Biochemist: An arginine on a target loop sits ringed by antibody side chains. The target is a repressor from Candidatus Kaiserbacteria, or possibly one domain of it, and the binder is an Fv.

The target reads: MKDTKKNRKWIKRRLYALHEQKYVSVHDENYSLSEIGQRLIEENKLWSLSIPKPEKWDGQWHVVVFDIPKQKAHVRISFVRMLQNLGFVYYQRSVWIHRHPCEDEVREIALFHDILPFVSFIKAVHVDGSHILRKHFEDS

The starting Fv reads: VH: QVQLQESGPGLVKPSQTLSLTCTVSAYSITGISEWNWIRQHPGKGLEWIGYIYYDGSTKYNPSLKSRVTISRDTSKNQFSLKLSSVTAADTAVYYCARAPPVSGALSWGQGTTLTVSS VL: DIQMTQSPSSLSASVGDRVTITCRASQNGIEVLAWYQQKPGKVPKPLIYSTSYLASGVPSRFSGSGSGTDFTLTISSLQPEDVATYFCHQINIDSDTFGAGTKLELK

Predicted starting complex, target first:
């Protein structure tokens, strides 16, 4: 990067905007990630998670059940969107199913949202509606 | 294939309580499903009224909640709607419907017309 | 509470046209989205479930797509029998909401 007077002024403006948004902290003219900025990085990593597809299905449905309190309802939307991004299929309200082992990924997401105590994991050999579930996982 | 049939009086006077029953066949109302009441006003869209869950718990549209009760009779495989203090604005076709697990794709009854008139 | 804004409210198209109908949610939080077809004097019939899956007996010219707050129903080549009103339907933790409907007519 070429260090010109115009480039330094532009960089200072961008850092000031990030500081006003509370994404960075400043100490003695040094900028670093704030707590908010660090959470943004962590969140982006969670969106990049994927569940491995094993060569052979173990014959078990991996069920996530949750009962998130109203005080934490604001994180429920994000949590559910992250489950959808992992390929979870809606079963019924607060019950989501994946075909493949997924507990580690879901625990990481639940820990990020500080909701792990409200999340339960179930392995099931049979569920009603399994025919439709298989279609969602490319058994068509 | 689940089948649903609404039954009710067809005509109700203002201020009275509407009572409708949905008879379900080919599937138990205690099976995993949401058992819905939905209405359609003349020339207008669909309005969700509420449901009774397979476990007996209920949820209602906030705009109607003060006037709505949904209940079931598992021995008759039926669920019912009571809507109190009806007015002409409650004139509509009333449907019962099942939302199954996974898809949530409603299986609709045939609908029953309710008219609120003096 | 999630409101669904469906557009257009009505449209006319010719046989063979590609038709697109949209639903937009007022906020995130949709867990299941479906599309219904209702012909005059008939009950609504499921068309698409879980955003993009065809209901039983629905022709492959119908498709659904979308995520988050924006969802689309597409008819790749309109047929005369597709004249109907189309509704989207969302399910979330709090309630069910329908779009106001799109009335589709032939030119």
């Amino acid at each position: 990067m070429k260090d010109t007077k115009k480039n330094r002024k532009w960089i200072k403006r961008r850092l000031y905007a990030l500081h006003e948004q509370k994404y960075v902290s400043v100490h003695d003219e040094n900028y670093s990630l704030s707590e908010i900025g660090q959470r943004l990085i962590e969140e982006n990593k969670l969106w990049s998670l994927s569940i491995p597809k094993p060569e052979k299905w173990d014959g078990q449905w991996h069920v996530v059940v949750f009962d998130i309190p109203k005080q934490k309802a604001h994180v429920r939307i994000s949590f559910v969107r992250m489950l959808q991004n992992l390929g979870f299929v809606y079963y019924q309200r607060s019950v989501w199913i994946h075909r493949h082992p997924c507990e580690d990924e879901v625990r990481e997401i639940a820990l990020f949202h500080d909701i792990l105590p409200f999340v339960s994991f179930i392995k099931a050999v049979h569920v009603d509606g399994s025919h439709i579930l298989r279609k969602h996982f490319e058994d068509s | 294939q689940v089948q649903l049939q609404e039954s009710g009086p067809g005509l109700v006077k203002p201020s009275q309580t509407l009572s409708l029953t949905c008879t379900v066949s080919a599937y138990s109302i205690t099976g995993i499903s949401e058992w819905n009441w939905i209405r359609q006003h003349p020339g207008k869209g669909l309005e969700w009224i509420g449901y009774i869950y397979y476990d007996g718990s209920t949820k209602y549209n906030p705009s109607l909640k003060s006037r709505v009760t949904i209940s079931r009779d598992t021995s008759k495989n039926q669920f019912s709607l009571k809507l109190s203090s009806v007015t002409a604005a409650d004139t509509a076709v009333y449907y019962c419907a099942r939302a199954p697990p996974v898809s949530g794709a409603l299986s609709w009854g045939q609908g029953t017309t309710l008219t609120v008139s003096s | 509470d999630i409101q669904m804004t469906q557009s257009p409210s009505s449209l006319s198209a010719s046989v063979g046209d590609r038709v697109t109908i949209t639903c937009r949610a007022s906020q995130n939080g949709i867990e299941v989205l479906a599309w219904y077809q209702q012909k005059p004097g008939k009950v609504p019939k499921p068309l698409i479930y879980s955003t993009s899956y065809l209901a039983s007996g629905v022709p492959s010219r119908f498709s659904g797509s979308g995520s988050g707050t924006d969802f689309t129903l597409t008819i790749s080549s309109l047929q005369p029998e597709d004249v109907a009103t189309y509704f989207c339907h969302q399910i979330n933790i709090d309630s069910d909401t329908f779009g106001a409907g799109t009335k589709l007519e032939l030119k």

What holds that arginine?

Structural biologist: Numbering sequentially along each chain, it is target Arg93. It forms salt bridges with VH Glu34 and VL Asp96 and rests against VH Tyr51 and VL Ile91. All structures and binding effects here are computed, not measured.

Biochemist: The starting Fv is our baseline. Would VH Pro101Trp with VL Tyr49Met likely compromise its hold? The proline touches target Tyr91, and the framework tyrosine target Ile132.

Structural biologist: Yes, the predicted hold weakens, so the baseline stays. Tryptophan keeps target Tyr91 and adds Gly129 and Ile132, while methionine finds no lasting partner. Either change could be responsible.

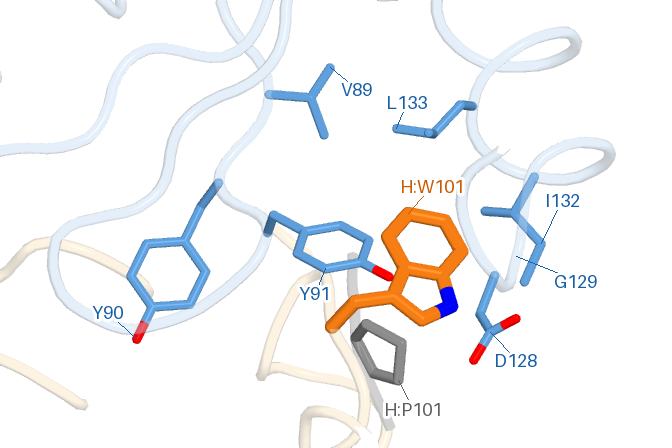
VH Pro101Trp near target Tyr91, Gly129 and Ile132, with the old side chain gray, the new one orange and target residues blue. Throughout, dashed lines are the polar contacts of just the one model drawn; the description keeps to bonds found in a majority of the models.

Biochemist: VH Tyr54 in CDR-H2 lies against target Gln92 and hydrogen-bonds to it; VL Asn28 in CDR-L1 grazes target Ile77. What is the binding consequence of VH Tyr54Trp with VL Asn28Pro?

Structural biologist: None, as predicted. Tryptophan retains the hydrogen bond without the packing, and proline remains peripheral. Neither is kept.

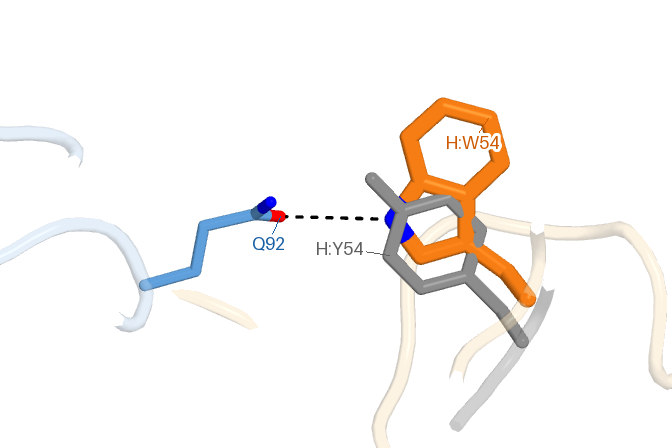
VH Tyr54Trp beside target Gln92.

Biochemist: Say we introduce VH Tyr53Trp and VL Asn92Arg. The tyrosine skims target Gln92 and Arg93, and the CDR-L3 asparagine has a backbone hydrogen bond to that arginine. Gain, loss or no real change?

Structural biologist: No real change is expected, and the baseline stands. Tryptophan settles against target Arg93, and the backbone bond survives, probably because it needs no particular side chain.

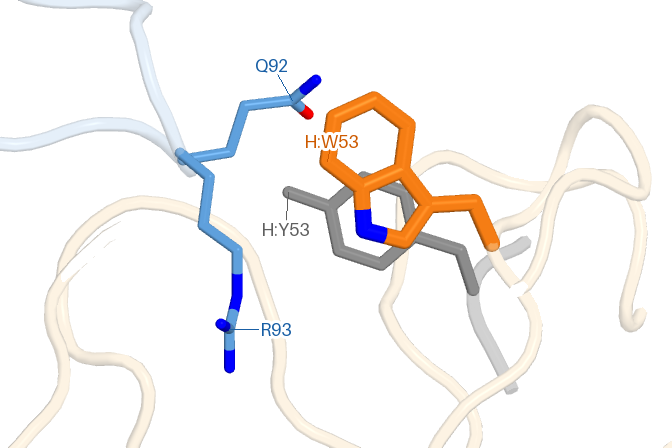
VH Tyr53Trp beside target Gln92 and Arg93.

Biochemist: Does VH Glu34Asp, shortening the CDR-H1 acid paired with target Arg93, leave binding unchanged?

Structural biologist: Yes, predicted binding is about the same. Aspartate still makes the salt bridge, suggesting that either length serves. The baseline keeps glutamate.

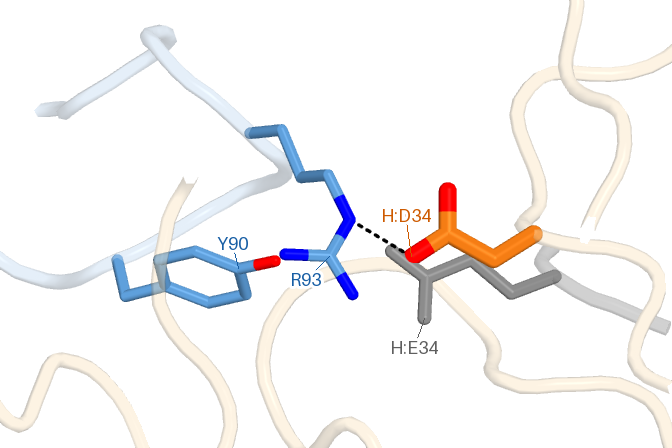
VH Glu34Asp with target Tyr90 and Arg93.

Biochemist: VL Ile91 in CDR-L3 leans on target Arg93. Would the Fv bind better or worse after VL Ile91Pro?

Structural biologist: Far worse, by prediction, so isoleucine stays. No reliable bound arrangement emerges. Proline restricts the backbone and removes its amide hydrogen, which might distort the loop.

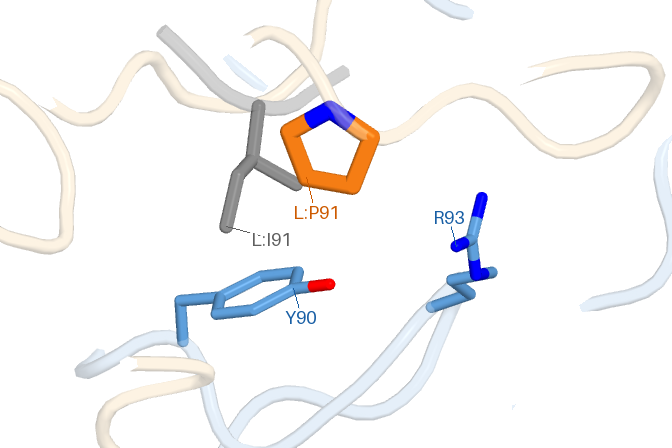
VL Ile91Pro with target Tyr90 and Arg93.

Biochemist: VL Gly29 brushes target Ile77, and VL Tyr53 in CDR-L2 rests on target His136. Up, down or flat after VL Gly29Trp with Tyr53Leu?

Structural biologist: Predicted binding goes sharply down, and both are dropped. The complex is too uncertain to read contacts from. Replacing glycine with something so bulky could strain CDR-L1, but neither change is isolated.

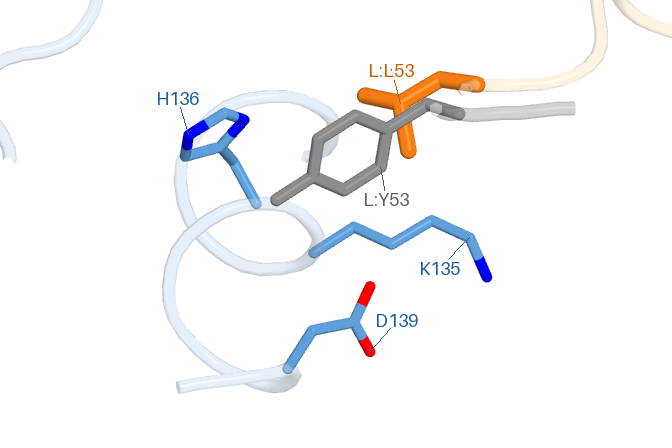
VL Tyr53Leu near target Lys135, His136 and Asp139.

Biochemist: VL Glu31 in CDR-L1 forms a salt bridge with target Arg76 and touches Tyr90 and Trp96. Would VL Glu31Met compromise the hold, together with VL Tyr53Gln at the target His136 contact?

Structural biologist: Unlikely; the modelled hold stays similar, and neither is adopted. Methionine gives up the salt bridge and lies among target Val80, Tyr90, Arg93 and Trp96, while glutamine hardly reaches His136. The bridge and the ring both seem dispensable, though opposing effects could cancel.

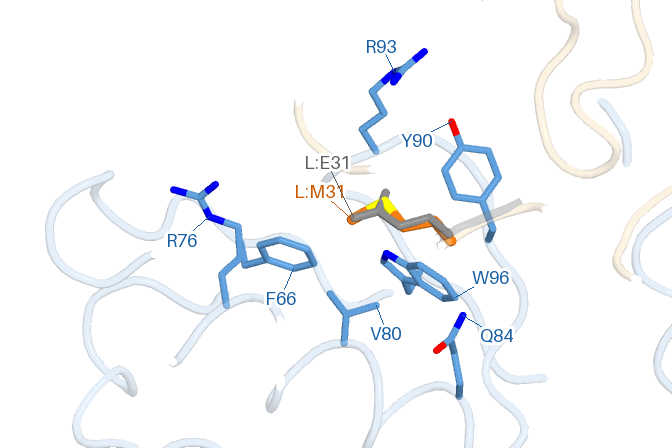
VL Glu31Met among target Arg76, Val80, Tyr90, Arg93 and Trp96.

Biochemist: VL Tyr49 meets target Ile132, and VL Ser50 hydrogen-bonds to target His136. A verdict on the effect of VL Tyr49Asn with Ser50Thr?

Structural biologist: Negligible, in the prediction. Asparagine has no stable contact and threonine only grazes the histidine, suggesting that this edge contributes little. The baseline stays.

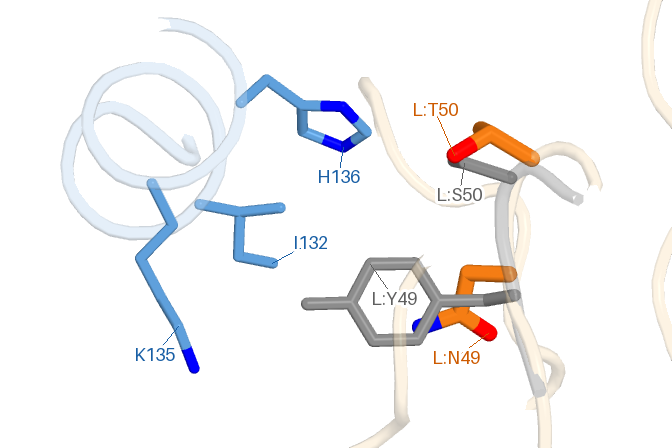
VL Tyr49Asn and Ser50Thr near target Ile132 and His136.

Biochemist: Suppose we combine VL Glu31Leu and Asn92Gly, replacing the acid paired with target Arg76 and the residue whose backbone bonds to target Arg93. Gain, loss or no real change?

Structural biologist: A predicted gain, and this variant becomes the baseline. Leucine nestles against target Val80, Tyr90, Arg93 and Trp96, with a backbone hydrogen bond to Gln84. Glycine preserves the bond to the arginine. VL Asn28 and the VL Ile30 backbone also gain hydrogen bonds to target Arg81. Leucine plausibly suits this largely hydrophobic patch while glycine lets the loops settle, but the credit belongs to the pair.

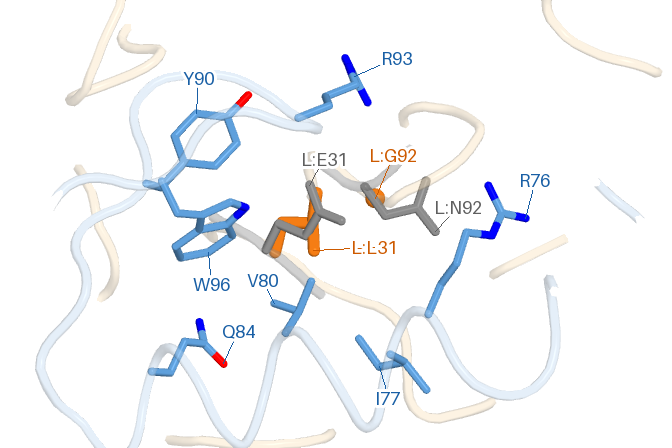
VL Glu31Leu and Asn92Gly among target Val80, Gln84, Tyr90, Arg93 and Trp96.

Biochemist: VL Val32 contacts target Tyr90, and VL Tyr49 still contacts target Ile132. Does VL Val32Thr with Tyr49Asp leave binding unchanged?

Structural biologist: No, predicted binding falls steeply, so neither is kept. Threonine still meets target Tyr90, but aspartate has no steady partner and the hydrogen bonds to target Arg81 disappear. Added polarity beside hydrophobic surfaces may be costly at either position.

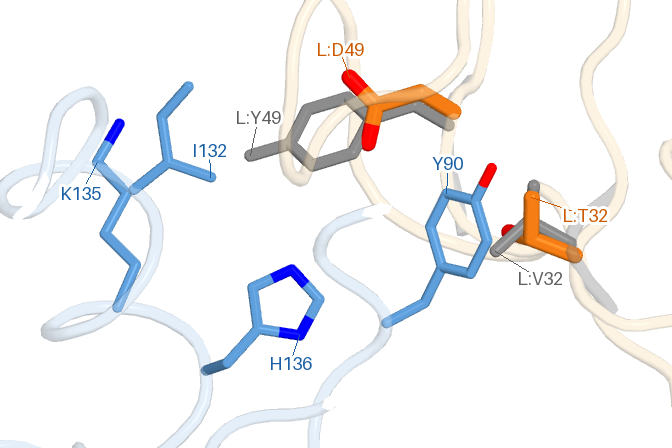
VL Val32Thr and Tyr49Asp with target Tyr90 and Ile132.

Biochemist: VL Ile93 in CDR-L3 lies against target Arg76 and Ile77. Better or worse after VL Ile93Phe?

Structural biologist: Better, by prediction, making this the new baseline. The ring keeps both helix contacts and also reaches target Phe66, Val80 and Arg93. It probably fills space that isoleucine leaves open.

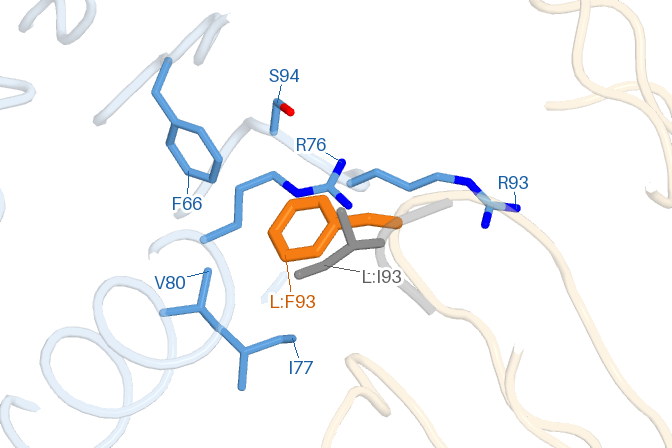
VL Ile93Phe among target Phe66, Arg76, Ile77, Val80 and Arg93.

Biochemist: VL Tyr53 rests on target His136, and VL Gly92 has its backbone bond to target Arg93. Up, down or flat after VL Tyr53Trp with Gly92Phe?

Structural biologist: Far down in the prediction; the baseline holds. Tryptophan hydrogen-bonds to target His136 and adds Lys135 and Asp139. However, target Arg93 loses both that backbone bond and its packing with VL Phe93. Since arginine is tolerated at VL 92 in the starting background, any crowding may be specific to neighbouring rings, and the tryptophan could also contribute.

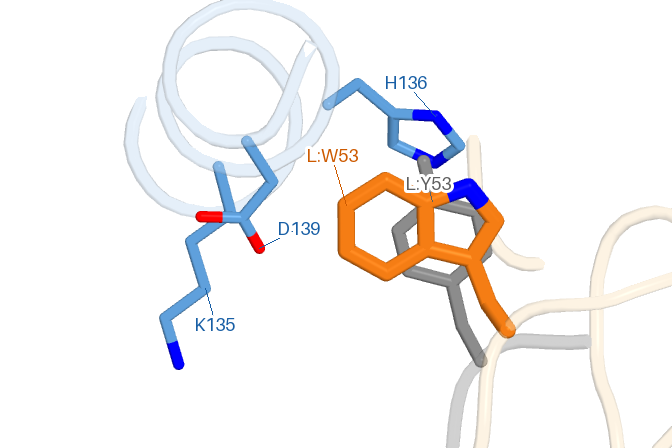
VL Tyr53Trp beside target Lys135, His136 and Asp139.

Biochemist: VL Leu31 now touches target Tyr90, Arg93 and Trp96. Would VL Leu31Phe likely compromise the hold?

Structural biologist: Yes, the predicted loss is large, so leucine stays. Phenylalanine keeps those partners and adds target Val80, but VL Phe93 parts from target Arg93, and VL Tyr49 from target Ile132. A rigid ring may fit this space less well than leucine or flexible methionine.

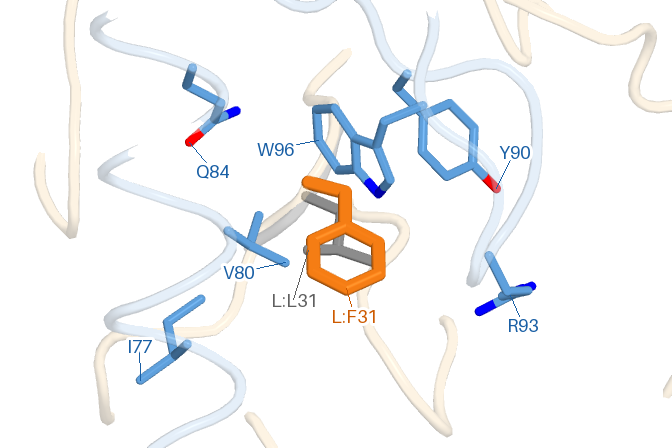
VL Leu31Phe among target Val80, Tyr90, Arg93 and Trp96.

Biochemist: VL Gly29Ala with Leu31Asp replaces that same leucine and a glycine that skims target Ile77 and Arg81. The consequence?

Structural biologist: Decline, predicted to be steep, and neither is retained. Aspartate forms a salt bridge with target Arg81, and alanine a backbone bond to it, but that arginine's earlier hydrogen bonds vanish, along with leucine's packing. VL Phe93 also leaves target Arg93. The new polar contacts probably cannot repay those losses.

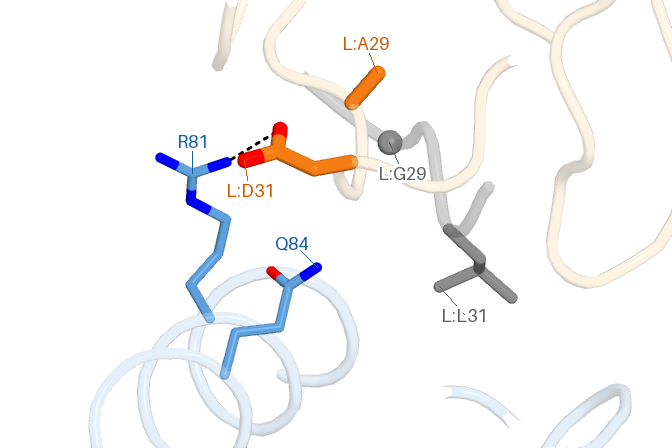
VL Leu31Asp and Gly29Ala near target Arg81 and Gln84, with the old binder laid onto the new pose.

Biochemist: VL Ile30 bonds through its backbone to target Arg81, and VL Tyr49 touches target Ile132. Better or worse after VL Ile30Asp with Tyr49Leu?

Structural biologist: Much worse, as modelled, so both are dropped. Aspartate keeps the bond and adds a salt bridge to target Arg81, while leucine lacks a lasting contact and VL Phe93 again loses target Arg93. The tolerated variant with VL Asn49 suggests that losing the tyrosine is not the whole explanation.

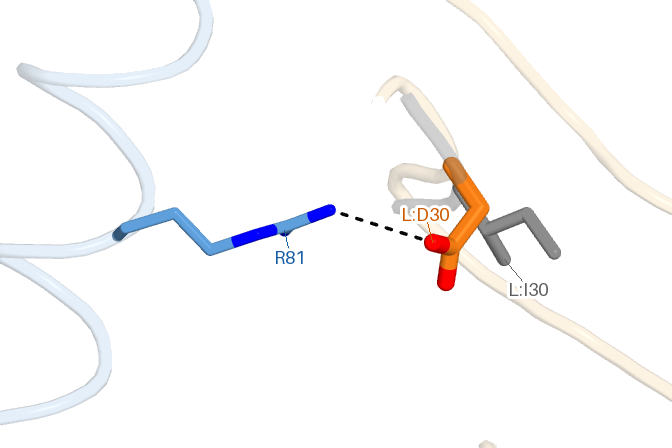
VL Ile30Asp beside target Arg81.

Biochemist: Which design comes out best overall?

Structural biologist: The one carrying VL Glu31Leu, Asn92Gly and Ile93Phe. Its interface is confidently modelled, and its predicted binding is far better than the start's.

It reads: VH: QVQLQESGPGLVKPSQTLSLTCTVSAYSITGISEWNWIRQHPGKGLEWIGYIYYDGSTKYNPSLKSRVTISRDTSKNQFSLKLSSVTAADTAVYYCARAPPVSGALSWGQGTTLTVSS VL: DIQMTQSPSSLSASVGDRVTITCRASQNGILVLAWYQQKPGKVPKPLIYSTSYLASGVPSRFSGSGSGTDFTLTISSLQPEDVATYFCHQIGFDSDTFGAGTKLELK

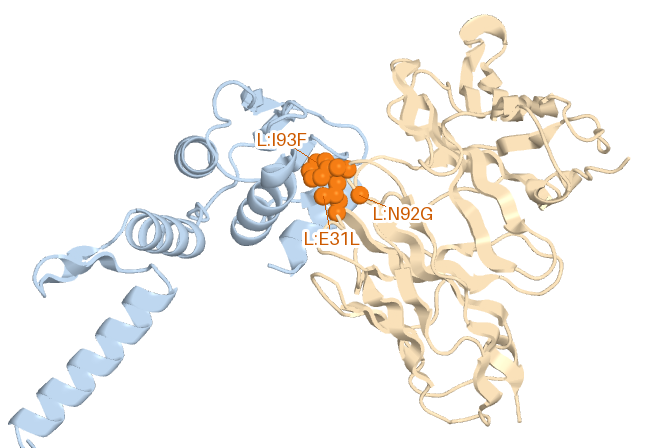
The final complex, with the target pale blue, the binder pale orange and side chains that differ from the start as orange spheres.

Biochemist: What does this target want from a binder?

Structural biologist: The predictions favor enclosing target Arg93 with acids at VH 34 and VL 96, packing from VH Tyr51 and VL Ile91, and a backbone bond from VL 92. Either acid serves at VH 34. Alongside, they favor phenylalanine at VL 93, the one gain traced to a single change, and leucine at VL 31 paired with glycine at VL 92.

The modelled interface also rests on CDR-L1 hydrogen bonds to target Arg81 and on VH Val102 in CDR-H3, which pairs backbones with target Tyr91 and touches Ile132 and Leu133, although no variant probes that valine. Contacts around target Gln92 and His136 look more forgiving.

The predictions disfavor proline at VL 91 and phenylalanine at VL 31. With less certainty, because the changes come in pairs, they disfavor large rings at VL 29 or 92, aspartate at VL 30, 31 or 49, and threonine at VL 32. Extra contacts seem a poor trade when they loosen the packing around target Arg93.